Substitutions in a nanobody against a DUF3791 domain-containing protein

Target, a DUF3791 domain-containing protein from Lachnospiraceae: MSYQRRLINYTIACVNEFAEAFNLNVKEAYRYLRDFKGIEFLKDFYEEEYLLSFDNVVEDLQALCRRNGGTI

Starting nanobody, the binder: QVQLQESGGGLVQPGGSLRLSCAASGDTFGIVSMGWYRQAPGHQRELVAVKLLAGSTGYTESVKGRFTISRDNARKMVYLQMNSLKPEDTAVYYCNAKVLDFDGDTLTKYDYWGQGTQVTVSS

Structure prediction before any mutation:
């Protein structure tokens, strides 16, 4: 599987985990993460974040998005 | 600009321990990860351990259970405790900091590296 396909699949998994953690539907979670640079962060830090549990990744996404103006 | 200075490398016997230190200075605001990479002769530089934004830690498989990354925010230090060292851990170890800069529109990633500290594990 190509790097780009692995990154896409990982991103989808992280969006789903974020949605579940904060009781959002998947579309809401994706838009929030996109708008506050969470999706871009996952692309830039894929190799680091992939070493972590999804619970930890969700914590990183929350902290990163809050730095960028997010309220969740 | 972030400046990083490693210390604590040296020669150690198999099974021994070392503690690496990395002092960060300069504009340390915006750091989202700090970590350790290593490079052995003839090999590419590889990620060893990382400490990320929310305090989570990650380790490459070959060092899990043996190495521990930690941070002292007051001293602007990050450490790598290396236990049960093996000859295959022999490498130059580099401290790394990653900064994300958000200007309201664009997110830019910057990498900063130390000069490296040699770790040699031999009988």
């Amino acid at each position: 599987m190509s790097y780009q396909r692995r990154l896409i699949n990982y991103t989808i998994a992280c969006v789903n985990e974020f949605a579940e953690a904060f009781n959002l539907n998947v579309k809401e979670a994706y838009r929030y993460l996109r708008d506050f640079k969470g999706i871009e962060f996952l692309k830039d830090f894929y190799e680091e974040e992939y070493l972590l549990s999804f619970d930890n990744v969700v914590e990183d996404l929350q902290a990163l998005c809050r730095r960028n103006g997010g309220t969740i | 600009q972030v400046q990083l200075q490693e210390s604590g490398g040296g020669l150690v016997q198999p099974g021994g321990s070392l503690r690496l230190s990395c002092a960060a200075s300069g504009d340390t605001f915006g750091i989202v990860s700090m970590g350790w990479y290593r490079q052995a002769p003839g090999h590419q530089r590889e990620l060893v351990a990382v400490k990320l934004l929310a305090g989570s830690t990650g380790y490459t498989e070959s060092v899990k259970g043996r190495f521990t990354i930690s941070r002292d925010n007051a001293r602007k230090m990050v450490y790598l405790q290396m236990n049960s060292l093996k000859p295959e851990d022999t490498a130059v170890y580099y401290c790394n900091a990653k900064v994300l800069d958000f200007d309201g529109d664009t997110l830019t990633k910057y990498d900063y590296w130390g000069q490296g500290t040699q770790v040699t594990v031999s009988s």

The site is mostly helical. On the target, F41, F45, L51, L52, A63 and L64 offer hydrophobic surface among the acidic E40, D44, E47, E48, E49, E59 and D60, with K37, N56, R67 and N68 adding basic and polar groups. The binder meets it with all three CDRs and some framework. Numbering is sequential along each chain, rather than by an antibody scheme.

All structures and binding outcomes here are computational estimates, and none has been measured. Each variant is compared with its parent, the best design up to that point.

1. V32T changes a CDR1 valine that rests against target F45. With it in place, the binder is predicted to outperform the parent. Threonine keeps the F45 contact and adds a hydrogen bond to target R67. Being almost the same shape as valine, it probably supplies a polar partner without disturbing the packing. V32T is carried forward.

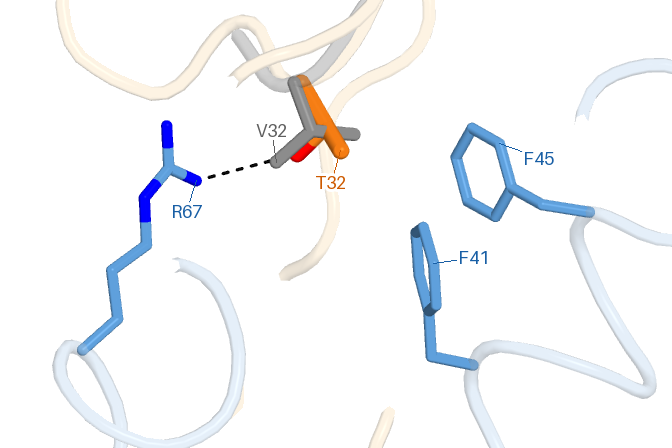
V32T beside target F41, F45 and R67, with the old side chain gray, the new one orange and target residues blue. Dashes in these pictures mark polar contacts in a single prediction; only those that persist from model to model count as bonds in the text.

2. L52R replaces a CDR2 leucine that lies against target E48 and the target's own L52. Carrying it, the binder is predicted to be much weaker than the parent. No reliable bound structure emerges, so there are no contacts to interpret. Arginine might seem suited to the nearby acids, but its bulky, charged end may be hard to accommodate.

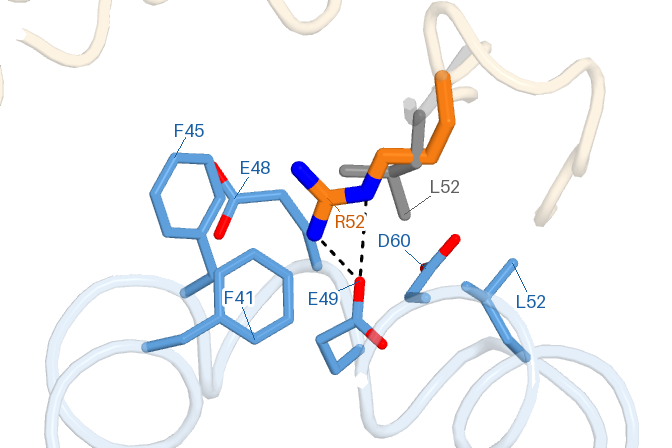
L52R beside target F41, F45, E48, E49, L52 and D60.

3. L52N and F102E come together, replacing the same leucine and a CDR3 phenylalanine that touches target K37. Compared with the parent, this binder shows a large loss of predicted affinity. The asparagine hydrogen-bonds to target E49 and touches target L52, and the glutamate still lies against K37, but binder I31 and T32 lose their hydrogen bonds to target R67. Giving up hydrophobic side chains may be the cost, though it cannot be assigned to either substitution.

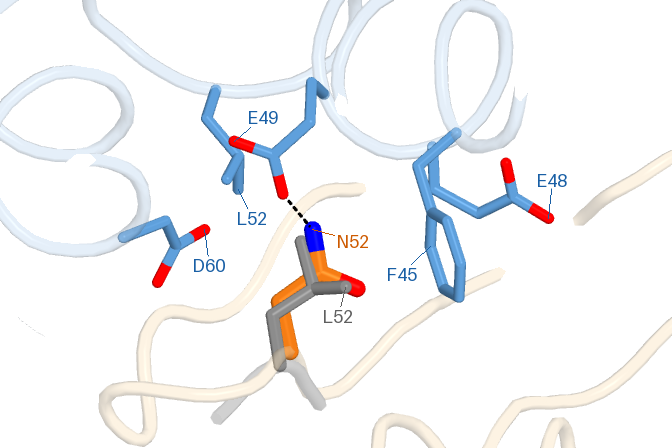
L52N beside target F45, E48, E49, L52 and D60.

4. L52M exchanges that leucine, with its contacts to target E48 and L52, for methionine. In silico, this should raise affinity substantially. Methionine keeps those contacts and also reaches target F41, F45, E49 and D60, while binder L53 settles against D60. An unbranched, flexible chain can probably thread between the acids to the aromatic rings without burying a charge. L52M joins V32T in the parent.

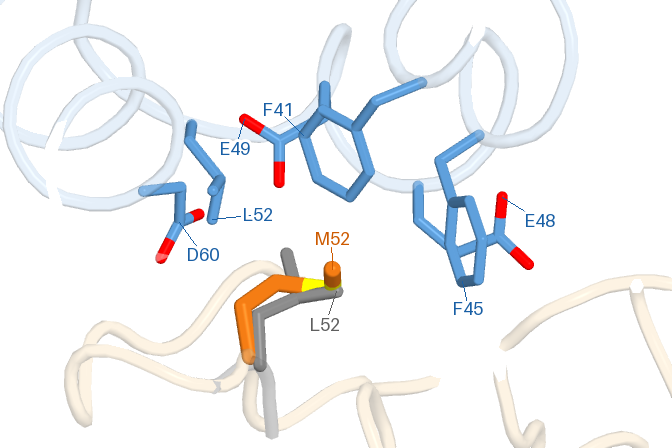
L52M beside target F41, F45, E48, E49, L52 and D60.

5. G58Y puts a ring on a CDR2 glycine that only grazes target L51 and L52. The modelled binder is far inferior to the parent. Tyrosine does contact L51, but binder L47 loses target E48 and L51, and binder V50 also loses E48. The ring seems to displace packing that was already there.

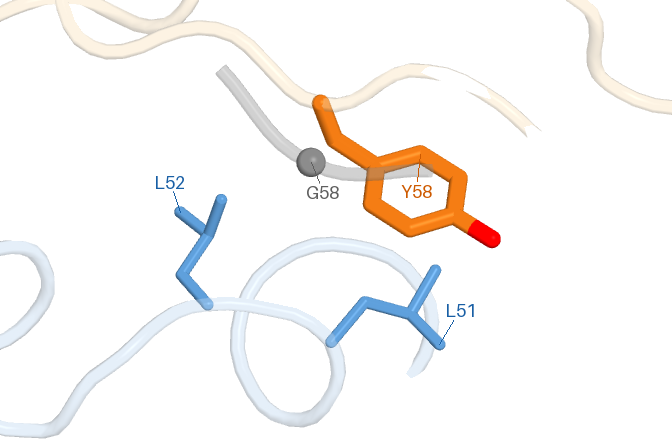
G58Y beside target L51 and L52.

6. D105P alters a CDR3 residue whose backbone hydrogen-bonds to target K37. With proline in place, the binder is expected to underperform the parent. That bond survives and CDR3 gains contacts with target K37, E40 and R67, but CDR1 loses its hydrogen bonds to R67 and binder L53 leaves target F41. Proline restricts the backbone, and may reshape the loop at the expense of its neighbors.

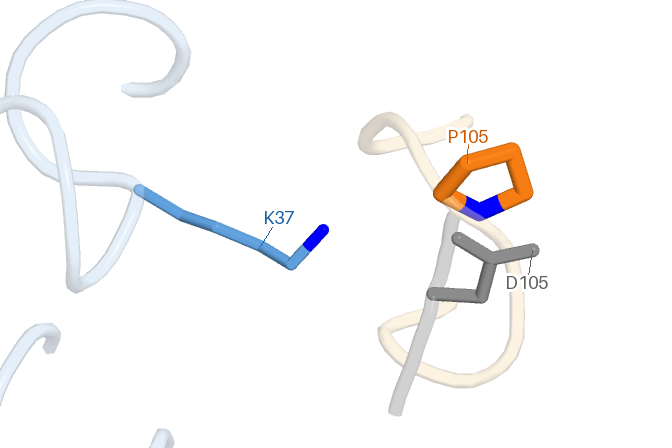
D105P beside target K37.

7. M52K replaces the methionine that spans target F41, F45, E48, E49, L52 and D60. Carrying lysine, the binder is probably weaker than the parent, as modelled. Lysine forms salt bridges with E48 and E49 and still touches target L52, but it gives up both phenylalanines, and CDR1 loses its bonds to target R67. Charge pairing apparently does not repay the lost hydrophobic packing.

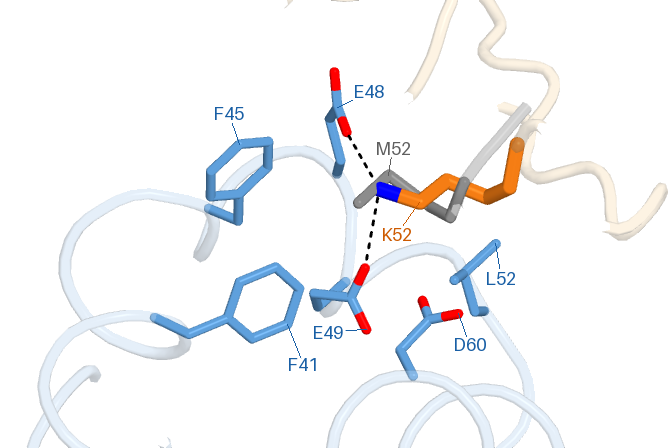
M52K beside target F41, F45, E48, E49, L52 and D60.

8. S33M lengthens a CDR1 serine that just brushes target F45. Relative to the parent, the binder shows a steep drop in computed affinity. Methionine packs against F45, but binder L53 loses target F41 and D60, and binder K98 no longer lies against target E48. The longer chain probably crowds an already occupied part of the interface.

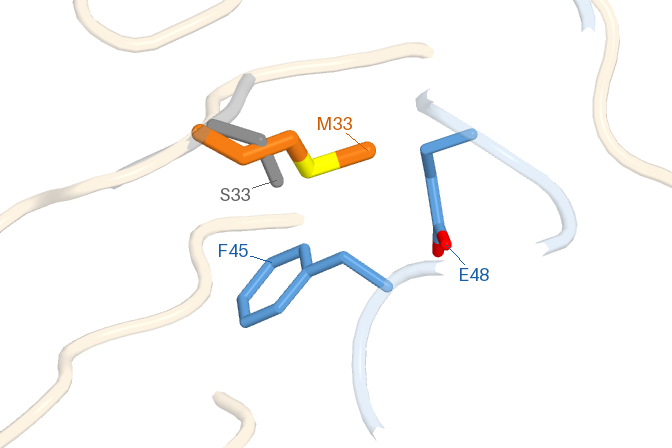
S33M beside target F45 and E48.

9. M52G removes the side chain that reaches target F41, F45 and the surrounding acids. In silico, this should lower affinity sharply. Glycine makes only a glancing contact with target D60. Binder L53 gains a backbone hydrogen bond to D60 but loses target F41. The likely problem is the space left empty, which supports a direct packing role for methionine.

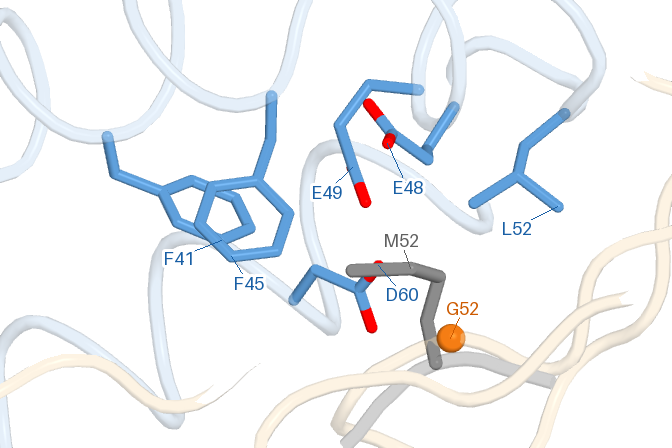
M52G beside target F41, F45, E48, E49, L52 and D60.

10. L107N changes a CDR3 leucine that leans on target E40. For predicted binding, this leaves the binder about on par with the parent. Asparagine keeps that contact and hydrogen-bonds to target E40 and D44, while binder T32 loses its bond to target R67. The new bonds may do little more than replace bonds to water. The parent keeps its leucine.

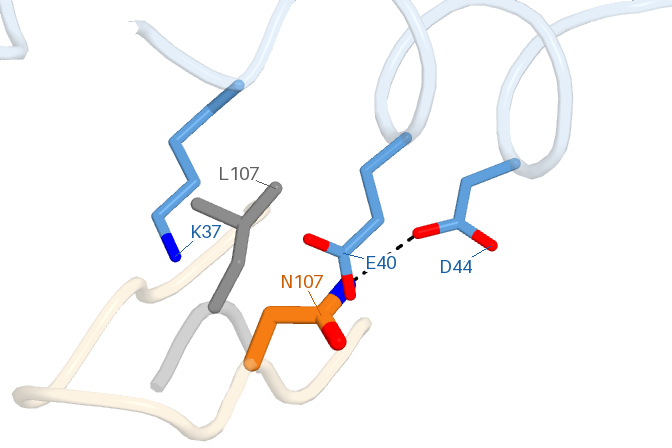
L107N beside target K37, E40 and D44.

11. S56M replaces a CDR2 serine that sits against target N56. With it in place, the binder is predicted to fall far short of the parent. Methionine touches target L52, N56 and E59, yet binder L53 loses target F41 and D60, and the backbone of binder I31 loses its bond to target R67. Extra bulk here may shift CDR2 out of its seat.

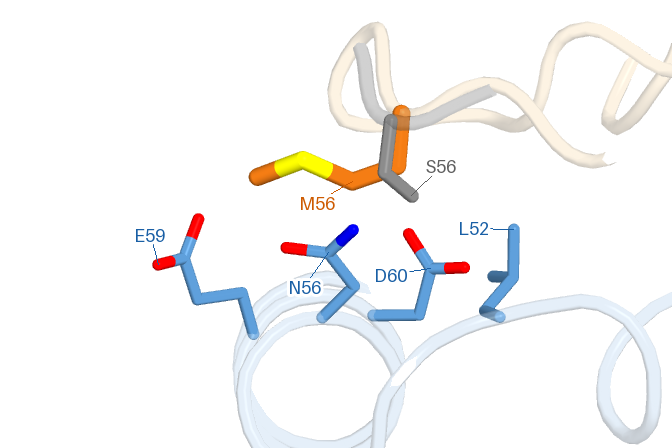
S56M beside target L52, N56, E59 and D60.

12. L53V shortens the CDR2 leucine that packs against target F41, D60, A63, L64 and R67. Carrying valine, the binder is expected to be weaker than the parent. Valine only skims R67, and neighboring binder M52 loses target E48 and L52. It is presumably too short to reach into this hydrophobic patch.

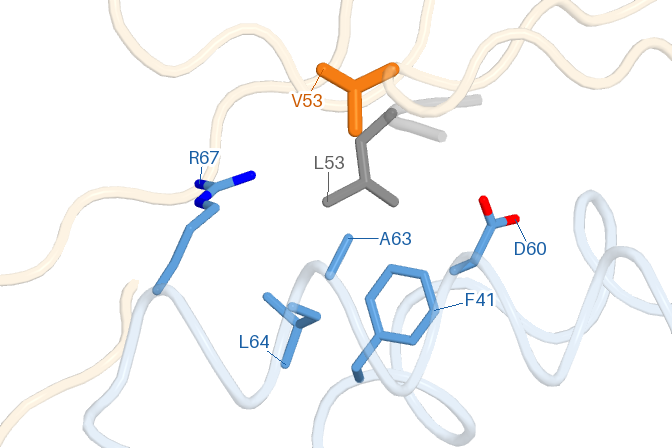
L53V beside target F41, D60, A63, L64 and R67.

13. L53D and L100V together change that leucine and a CDR3 leucine that touches target F41 and F45. Compared with the parent, the binder shows a loss of predicted affinity. Aspartate finds no stable contact, valine retains only F45, and binder M52 loses target F45 and E48. A carboxylate seems a poor match for a hydrophobic patch beside target D60, but valine also sheds packing, and their effects cannot be separated.

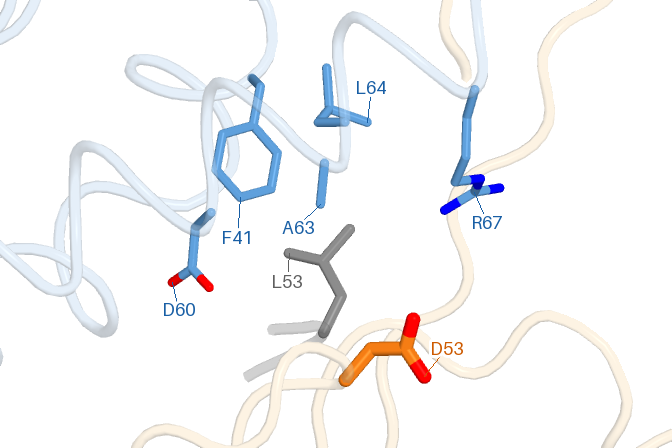
L53D beside target F41, D60, A63, L64 and R67.

14. T32F replaces the threonine that touches target F45 and hydrogen-bonds to target R67. In silico, this should reduce affinity considerably. The ring contacts target F41 and F45, but CDR1 loses its bonds to R67, and binder M52 loses F41 and target E48. Phenylalanine probably competes with methionine for the same surface, where valine and threonine are small enough to fit.

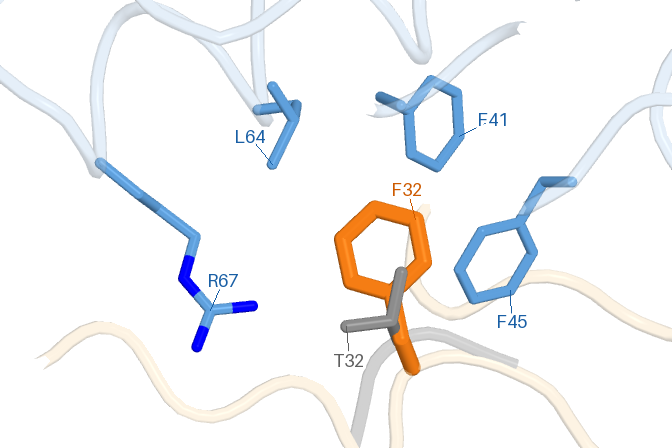
T32F beside target F41, F45, L64 and R67.

15. M52F puts an aromatic ring in place of the methionine lying against target F41, F45 and the nearby acids. The prediction makes this binder far inferior to the parent. No dependable bound arrangement is found, so contacts cannot explain the result. Hydrophobicity alone appears insufficient, and a rigid ring may be unable to follow methionine's path.

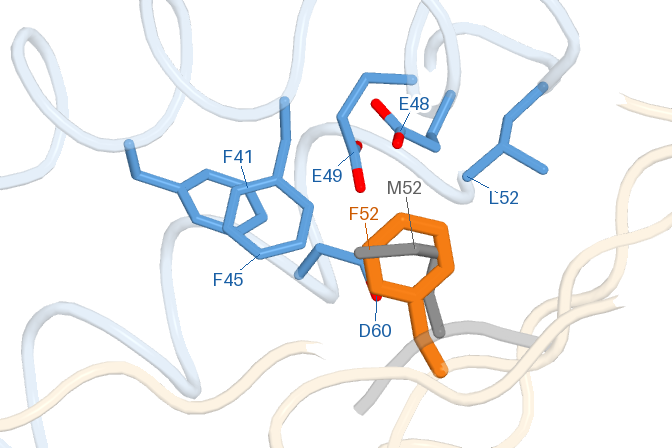
M52F beside target F41, F45, E48, E49, L52 and D60.

16. K98N changes a CDR3 lysine that lies along target F45 and E48 and forms a salt bridge with E48. With asparagine in place, the binder is predicted to underperform the parent by a wide margin. Only the F45 contact remains. Binder K109 takes up a salt bridge with E48, but binder L53 loses target F41 and D60. Lysine's reach and charge both seem to matter at 98, and a bridge from elsewhere does not appear to compensate.

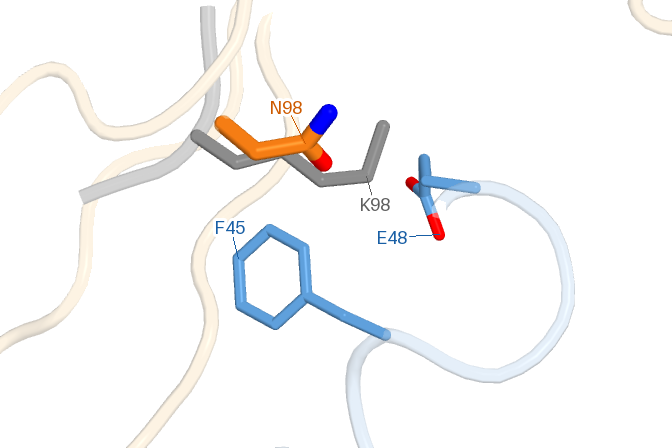
K98N beside target F45 and E48.

17. L53F and F102H come together. The leucine packs against target F41, D60, A63, L64 and R67, and the phenylalanine against target K37 and N68. Carrying both, the binder is predicted to be stronger than the parent. F53 keeps the leucine's contacts except D60, H102 hydrogen-bonds to N68, and binder framework Y37 gains a hydrogen bond to target E47, although CDR1 loses its bonds to R67. The ring may fill the hydrophobic patch better, and histidine may suit the polar edge, but neither is tested alone. Both are carried forward.

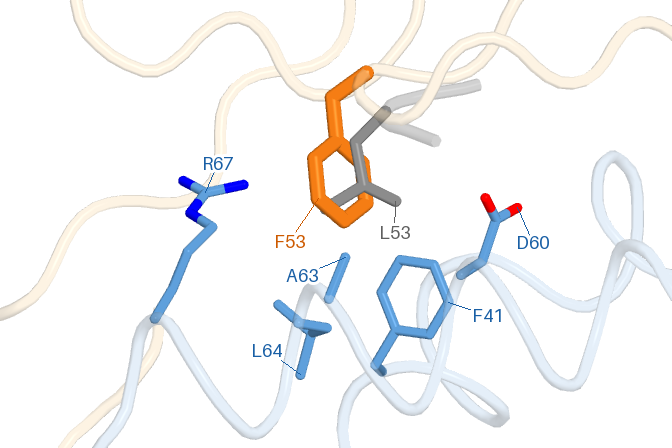
L53F beside target F41, D60, A63, L64 and R67.

18. F53Y adds a hydroxyl to the ring that rests on target F41, A63, L64 and R67. Compared with the parent, the binder shows a large loss of computed affinity. Tyrosine retains only R67, and new hydrogen bonds from binder T32 to R67 and binder S56 to target D60 do not make up for it. The patch probably has no room or partner for a buried hydroxyl.

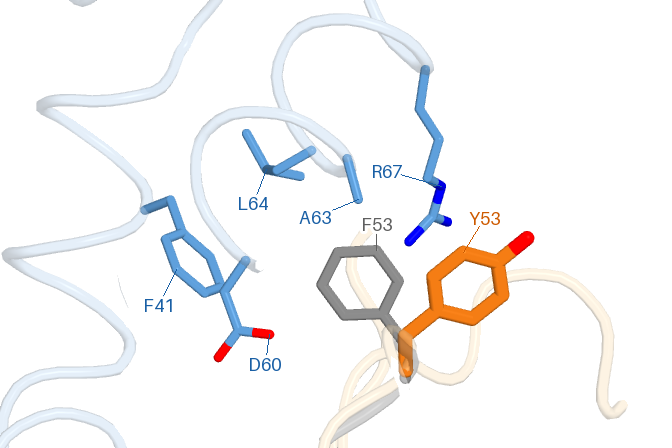
F53Y beside target F41, D60, A63, L64 and R67.

The best design overall is variant 17, which carries V32T, L52M, L53F and F102H. Its interface is modelled with confidence, and it is predicted to bind much better than the starting nanobody.

Final sequence: QVQLQESGGGLVQPGGSLRLSCAASGDTFGITSMGWYRQAPGHQRELVAVKMFAGSTGYTESVKGRFTISRDNARKMVYLQMNSLKPEDTAVYYCNAKVLDHDGDTLTKYDYWGQGTQVTVSS

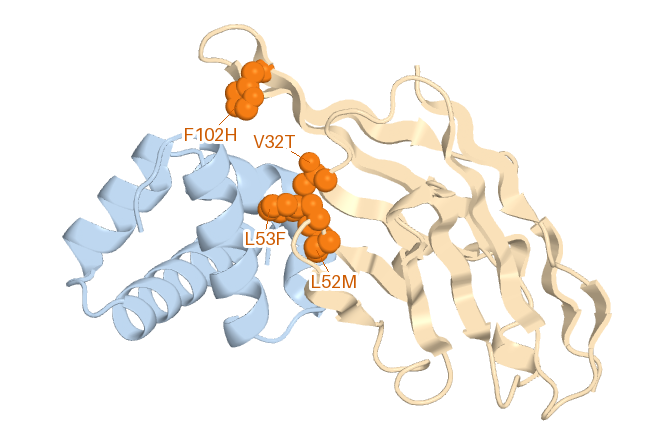
The whole final complex, with the target pale blue, the binder pale orange and side chains that differ from the start as orange spheres.

The predictions favor a binder that packs closely around target F41 and F45, chiefly through CDR2. Binder position 52 does best with methionine, which is flexible, unbranched and uncharged. Position 53 wants a sizeable hydrophobic side chain against target F41, A63, L64 and R67: leucine serves, as does phenylalanine, tested alongside H102. Position 98 favors lysine, which can lie along target F45 and pair with target E48. At 32 the preference is for a compact threonine, although its hydrogen bond to target R67 is absent from the final model. Position 107 accepts either leucine or asparagine.

The predictions argue against charged residues, glycine or phenylalanine at binder position 52, valine or tyrosine at 53, and proline at 105. They also disfavor bulky side chains at 32, 33, 56 and 58, where new contacts come at the expense of existing ones. Although the site is acidic, added salt bridges and hydrogen bonds do not appear to be worth any loss of the central hydrophobic packing.